Substitutions in a nanobody against a putative pterin-4-alpha-carbinolamine dehydratase

The target, a putative pterin-4-alpha-carbinolamine dehydratase: MDLTRKKCLPCQGGESKLKPSEIEKYLSEINTNWKLKGPPDKIVKEFEFKDFMEAIDFVNKVAGLAEKEGHHPDIYIHNYKKVQIELLTHEIGGLHENDFIMAAKIEKLKTLLEET

The starting nanobody: QVQLQESGGGLVQAGGSLRLSCAASGITIRTLDLAWYRQTPGKQRERIAIISFSGYTRYVDSVKGRFTISRDDAKNTMYLQMNSLIPEDTAVYYCNLIDPYSPDQEQFWGRGTQVTVSS

The site was mostly helical. On the target, acidic E54 and D57 gave way to basic K61 and K68, while L65, L109 and L112 offered hydrophobic surface. Numbering runs sequentially along each chain, not by an antibody scheme. Every structure and binding outcome here came from computation rather than experiment.

In the starting binder, D33 of CDR1 formed a salt bridge with target K61. In CDR2, S52 and S54 hydrogen-bonded to target D57, with the binder's F53 and Y56 alongside. CDR3 laid Y101 across target G64 and L65, paired D104 with target R5, and set Q105 against target K108. Each design was compared with the reference, meaning the best sequence so far.

For F53H+Y101N, predicted binding to the target was lower. Histidine kept the contacts of binder F53 with target N60 and K61. Binder Y101 had covered target K61, G64, L65, K68 and L109, whereas asparagine reached only L65 and made a backbone hydrogen bond to K68. The smaller footprint was the likelier cost.

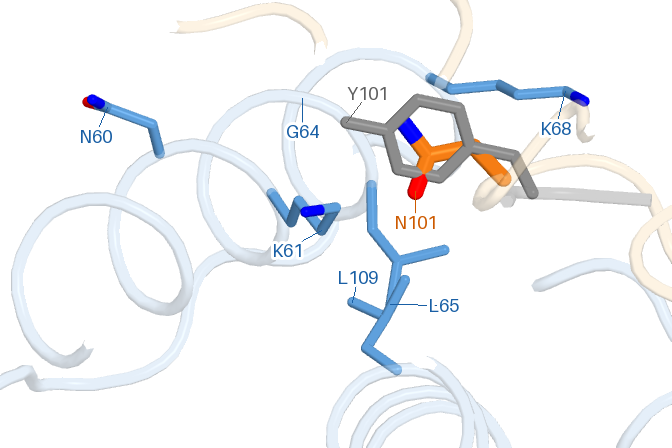
Y101N is shown with the old side chain gray, the new one orange, and target residues including K61, L65 and K68 blue. Dashes in these pictures mark polar contacts in a single prediction; the description keeps to bonds found in a majority of the models.

Y56S+Y101F made the binder bind much worse in the prediction, and no reliable complex emerged. Serine removed the ring that had rested on target M53, E54 and D57, while phenylalanine kept a ring at binder position 101 but lacked the hydroxyl. Either loss could have mattered.

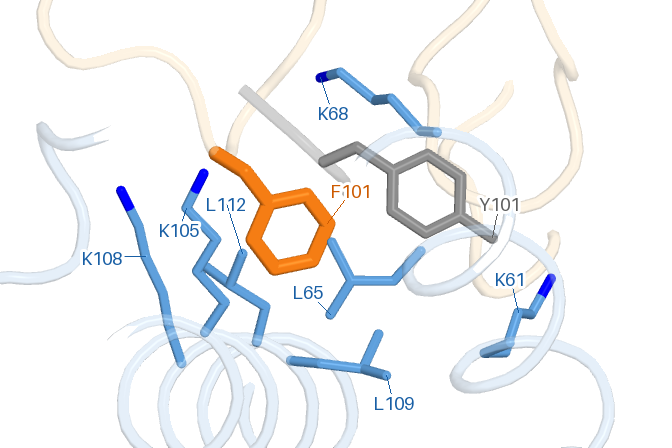
Y101F is shown with target K61, L65, K68 and L109.

With P100L+D104S, modelled binding weakened. Leucine engaged target K61 and L109, which proline had only grazed, but serine gave up the salt bridge to target R5. Binder Y101 also lost its packing against target K61 and L109, and binder Q105 left target L112. A local gain can come with losses along the same loop.

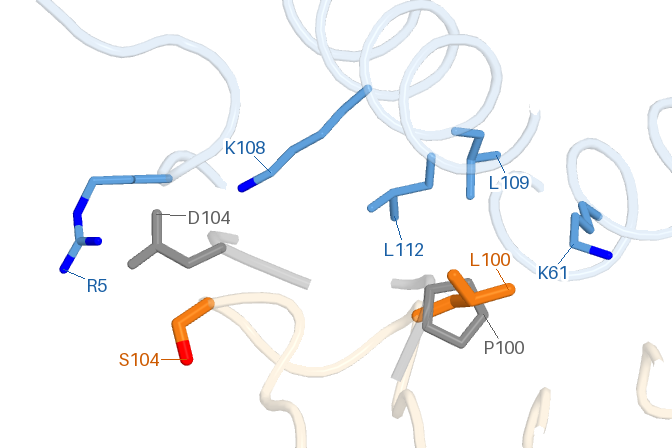
P100L+D104S is shown with target R5, K61, K108 and L109.

The F53V+Y101G variant was predicted to bind far less strongly than the reference, and could not be placed with confidence. Both substitutions removed aromatic rings that had touched target K61. Glycine left no side chain to cover target G64 and L65, and may also have loosened CDR3.

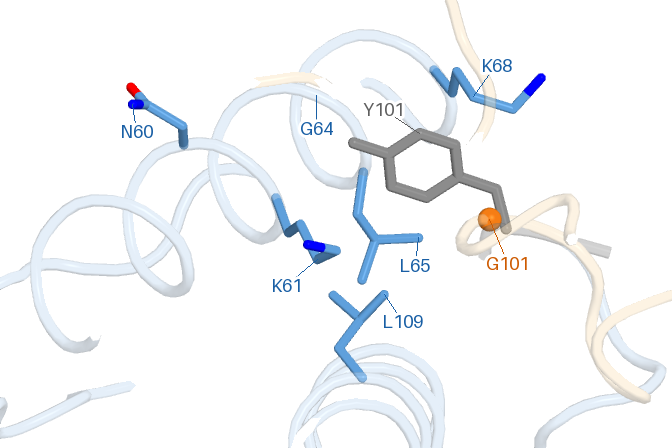
Y101G is laid onto the reference pose beside target K61, G64 and L65.

For F53W+Y56F, computed binding was lower. Phenylalanine preserved the tyrosine's contacts with target M53, E54 and D57. Tryptophan, despite its size, met target N60 but no longer K61, and binder P103 parted from target R5. The larger ring may have fitted this helix less well.

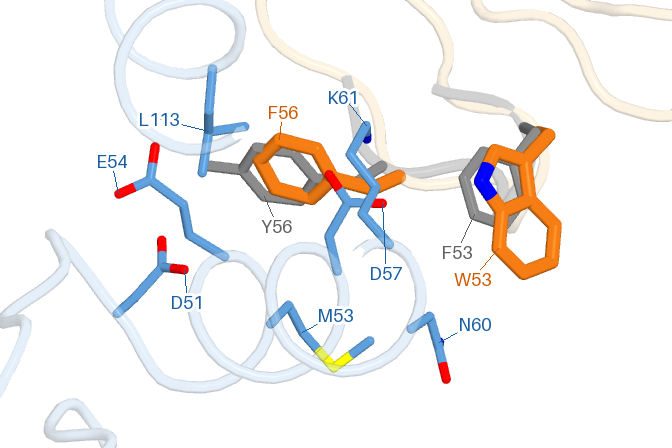
F53W+Y56F is shown with target M53, E54, D57, N60 and K61.

Y101N+D104T made the nanobody a worse predicted binder, with no dependable binding geometry. The pair removed both the broad aromatic contact around target L65 and the charge facing target R5. Small neutral side chains were probably poor replacements for these features.

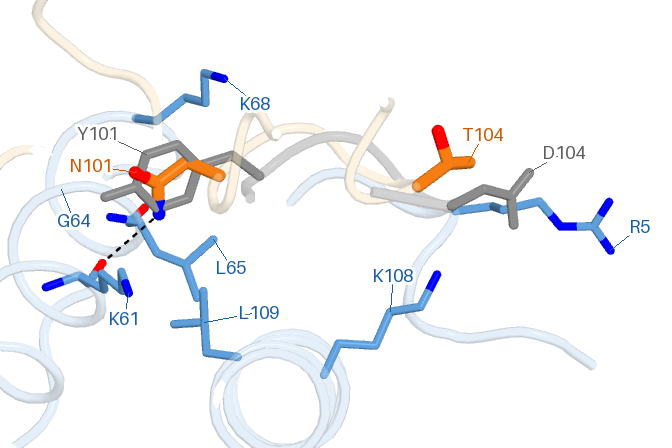
Y101N+D104T is shown with target R5, K61, L65 and K68.

With D33T+Y56H, predicted binding weakened sharply, and the binder's placement became uncertain. Threonine could not reproduce the aspartate's salt bridge with target K61, and histidine offered a smaller, more polar ring where tyrosine had met target M53. Their effects could not be separated.

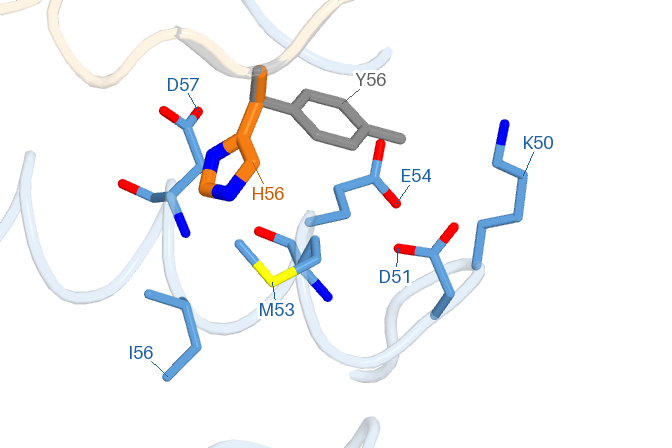
Y56H is overlaid on the reference pose near target M53, E54 and D57.

The I50E+D104E variant seemed, in the model, to bind less strongly than the reference, and gave no trustworthy pose. One glutamate put a charge where binder I50 had touched target T116. The other kept the charge that had paired with target R5 but lengthened its reach, which can disturb a salt bridge.

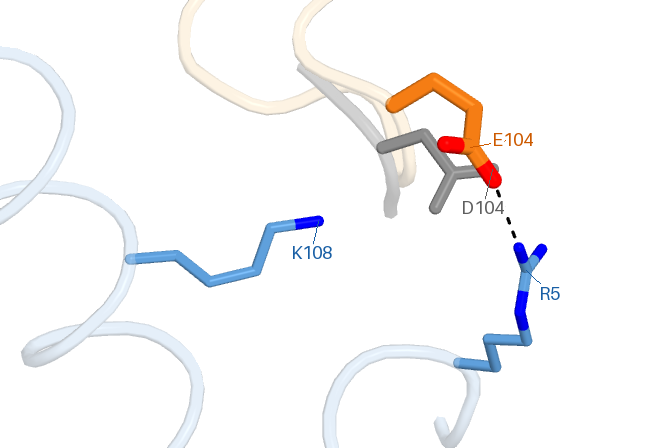
D104E is shown with target R5 and K108.

For Y56W+P100M, expected binding was lower. Both side chains grew, one where tyrosine already lay against target M53, E54 and D57, the other where proline skimmed target K61, L109 and L112. Crowding was possible, but the complex was too uncertain to show a cause.

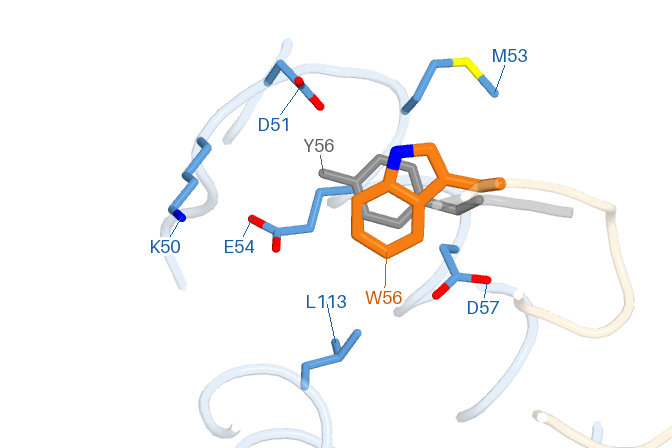
Y56W is shown with target M53, E54, D57 and L113.

F53N+P100I made the nanobody a better predicted binder, and this design became the reference. Isoleucine settled against target K61 and L112, turning proline's glancing contacts into close ones. Asparagine only brushed target D57 and K61, and binder P103 lost its contact with target R5. The branched hydrophobic side chain was therefore the more plausible source of the gain, though it was not tested alone.

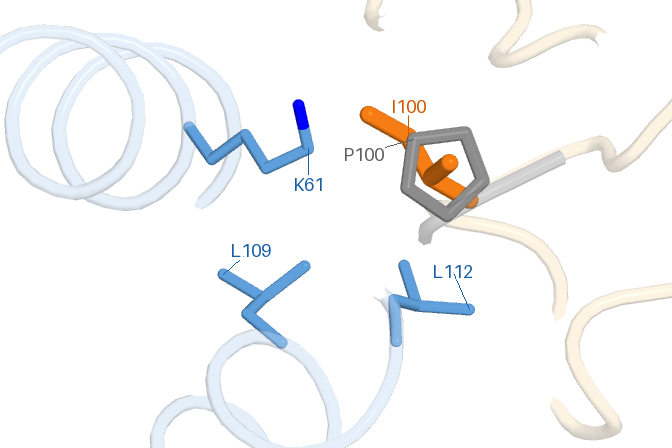
P100I is shown with target K61, L109 and L112.

With T31D+Y56I, modelled binding improved, and both substitutions were carried forward. Binder T31 had lacked a steady partner, whereas aspartate formed a salt bridge with target K68. Isoleucine kept the contacts with target M53 and D57 and exchanged target E54 and L113 for the target's own I56. Binder S54 gained a hydrogen bond to target N60, and binder R58 moved away from the like charge of target K50. These gains apparently outweighed the lost links from binder R47 to target E115 and from binder R58 to target L113.

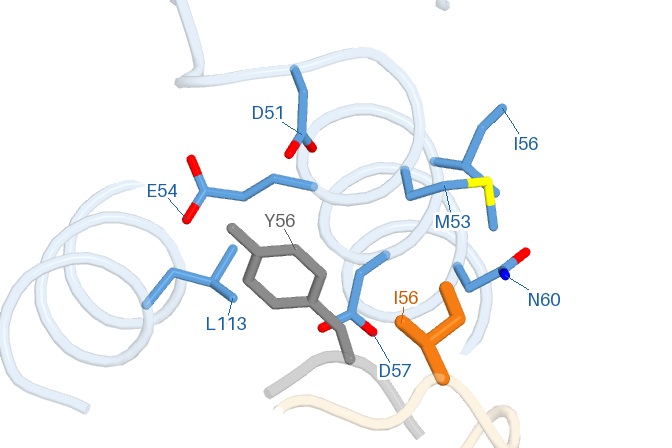
Binder Y56I is shown with target M53, I56, D57 and N60.

The D33F+N53Y variant was predicted to bind far less strongly than the new reference, with no well-defined complex. Phenylalanine erased the charge paired with target K61, while tyrosine added bulk near that same lysine. As with D33T, a large drop accompanied removal of the aspartate.

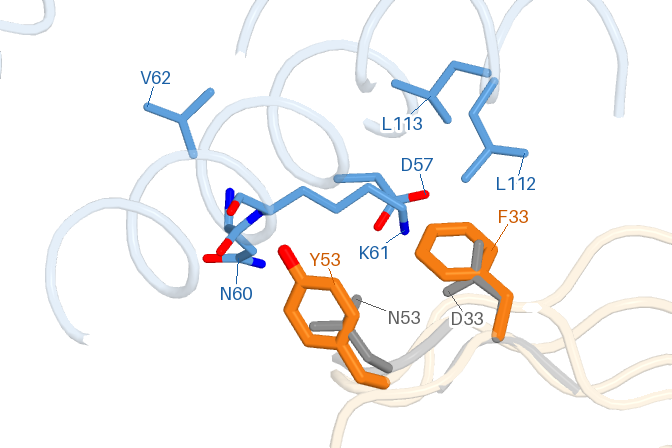
D33F+N53Y is laid onto the reference pose near target D57, N60 and K61.

For D33G+I50L, computed binding was much lower, and the pose was unresolved. Leucine was a mild change to the residue touching target T116, whereas glycine deleted the acid facing target K61. Since glycine adds no bulk, the missing salt bridge offered a better common explanation for the D33 variants than crowding did.

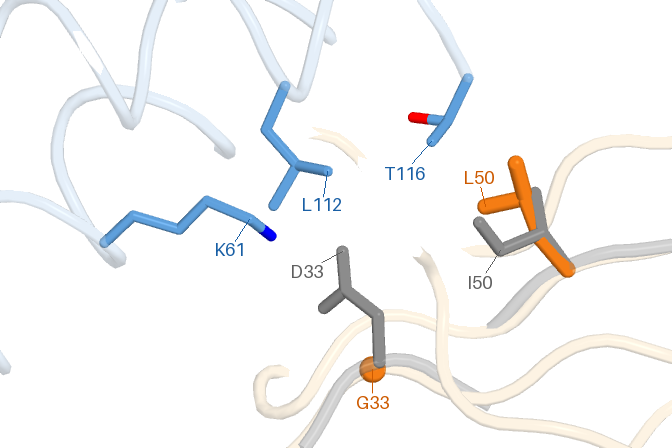
D33G+I50L is overlaid on the reference pose with target K61, L112 and T116.

D31Q+D33R made predicted binding much worse and left no convincing placement. Glutamine neutralized the partner of target K68, and arginine reversed the charge facing target K61. CDR1 thus lost its complementarity to these lysines and was probably repelled by them.

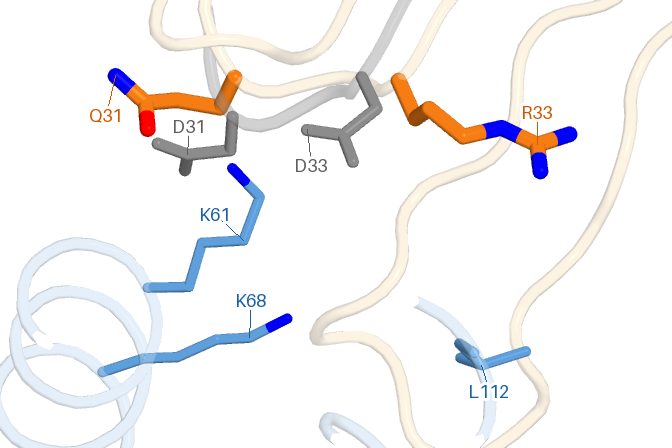
D31Q+D33R is shown with target K61 and K68.

With I50T+Q105M, modelled binding weakened greatly. Methionine spread over target K105, K108, L109 and L112 but gave up glutamine's hydrogen bond to the K108 backbone. Threonine lost hold of target T116. Elsewhere, binder D31 lost its salt bridge, binder S52 and S54 lost hydrogen bonds to target D57 and N60 respectively, and binder D33 approached the like charge of target D57. Extra hydrophobic contact apparently could not repay this polar disruption.

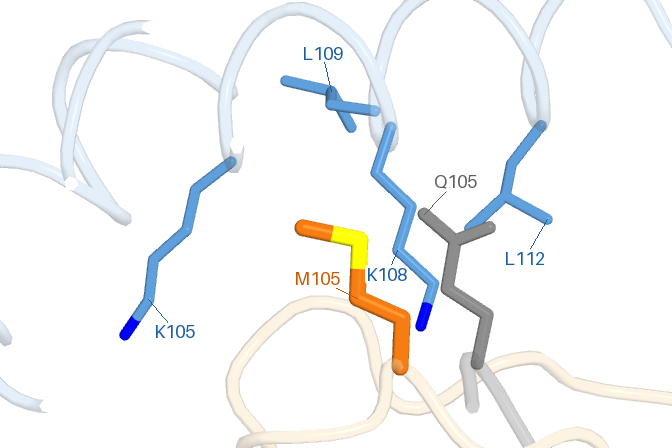
Binder Q105M is shown with target K105, K108, L109 and L112.

The Y101F+D104N variant was expected to bind far less strongly than the reference, and its docking was uncertain. Phenylalanine dropped the hydroxyl available to the backbone of target K61. Asparagine kept roughly the shape of aspartate but not the charge for target R5, a plausible cost.

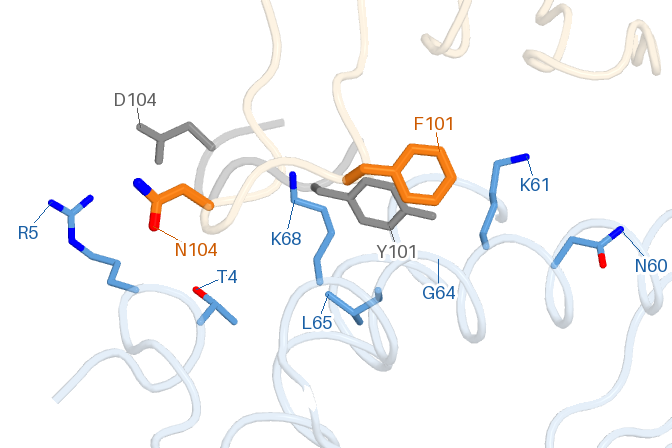
Y101F+D104N is shown with target R5, K61, L65 and K68.

For P103A+Q105N, predicted binding was lower. Alanine preserved proline's contact with target R5 and its backbone hydrogen bond to target K108. Asparagine still touched target K108 but lost glutamine's hydrogen bond there and its contact with target L112, suggesting that the amide was too short. Binder S54 also lost its bond to target N60.

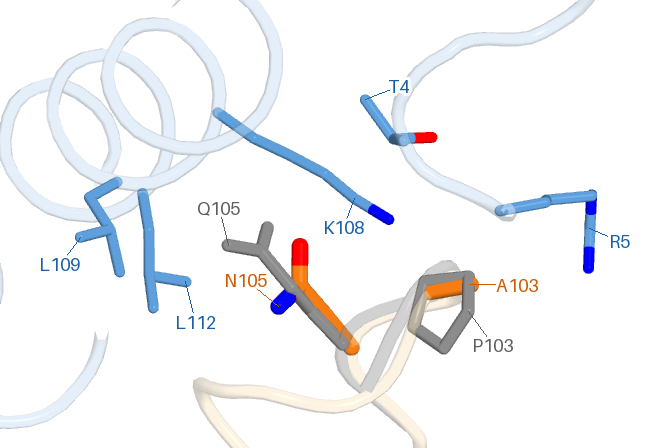
P103A+Q105N is shown with target R5, K108 and L112.

N53F+Y101F made the nanobody bind better in the model, and this design became the reference. The restored binder F53 lay against target K61 and G64, where asparagine had hardly reached K61. Binder F101 lost the hydrogen bond to the backbone of target K61 but covered the same residues as tyrosine. The hydroxyl therefore looked dispensable here, which cast suspicion on Y56S and D104N in the earlier Y101F designs.

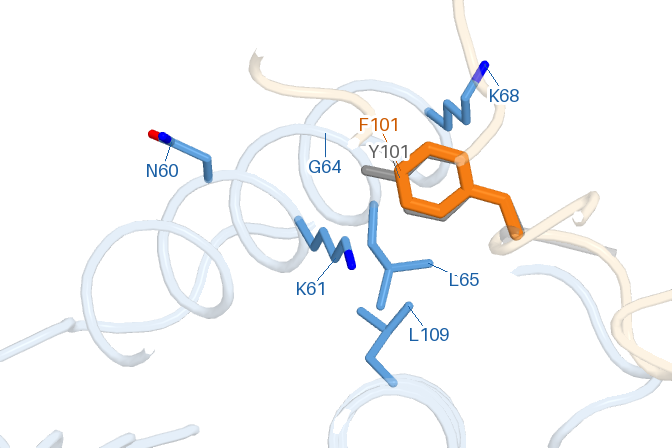
Y101F is shown with target K61, G64, L65, K68 and L109.

With T28S+Q105G, computed binding weakened. Binder position 28 had no stable contact before or after. Glycine gave up the hydrogen bond to target K108 and scarcely reached target L112, which binder I98 and I100 also left. The glutamine may have helped seat the surrounding loop.

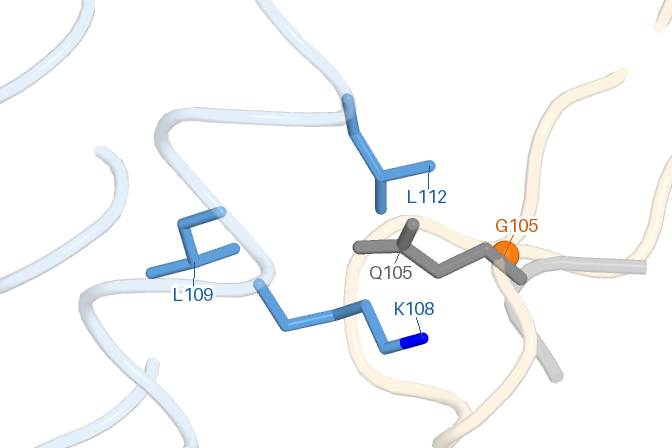
Q105G is shown with target K108, L109 and L112.

The best design overall carried T31D+Y56I+P100I+Y101F, with position 53 back at its original phenylalanine. It was predicted to bind far better than the start, through a confidently modelled interface.

The final nanobody: QVQLQESGGGLVQAGGSLRLSCAASGITIRDLDLAWYRQTPGKQRERIAIISFSGITRYVDSVKGRFTISRDDAKNTMYLQMNSLIPEDTAVYYCNLIDIFSPDQEQFWGRGTQVTVSS

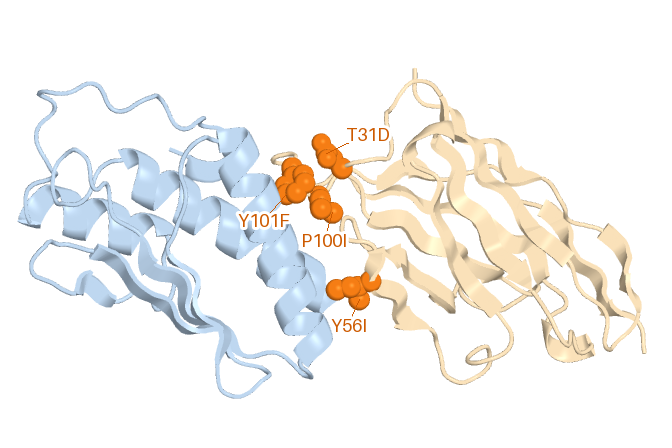
The final complex is shown with the target pale blue, the binder pale orange, and the side chains of T31D+Y56I+P100I+Y101F as orange spheres.

The predictions favored acids opposite the target's basic residues: binder D31 for target K68, D33 for target K61, and D104 for target R5. Every design replacing D33 fared far worse, and every design replacing D104 lost ground, even with glutamate. Because substitutions came in pairs, these single-position preferences remain inferences.

For close packing, the predictions favored an aromatic ring at binder position 101 over target G64 and L65, phenylalanine at 53 beside target K61, and isoleucines at 56 and 100 against target M53 and L112 respectively. They also favored keeping the hydrogen bonds from binder S52 and S54 to target D57, and from binder Q105 to the backbone of target K108.

The changes to avoid, on the same computed evidence, were removing or reversing the binder's interface acids, stripping the ring from position 101, making I50 polar, and shortening Q105 or trading its amide for hydrophobic bulk.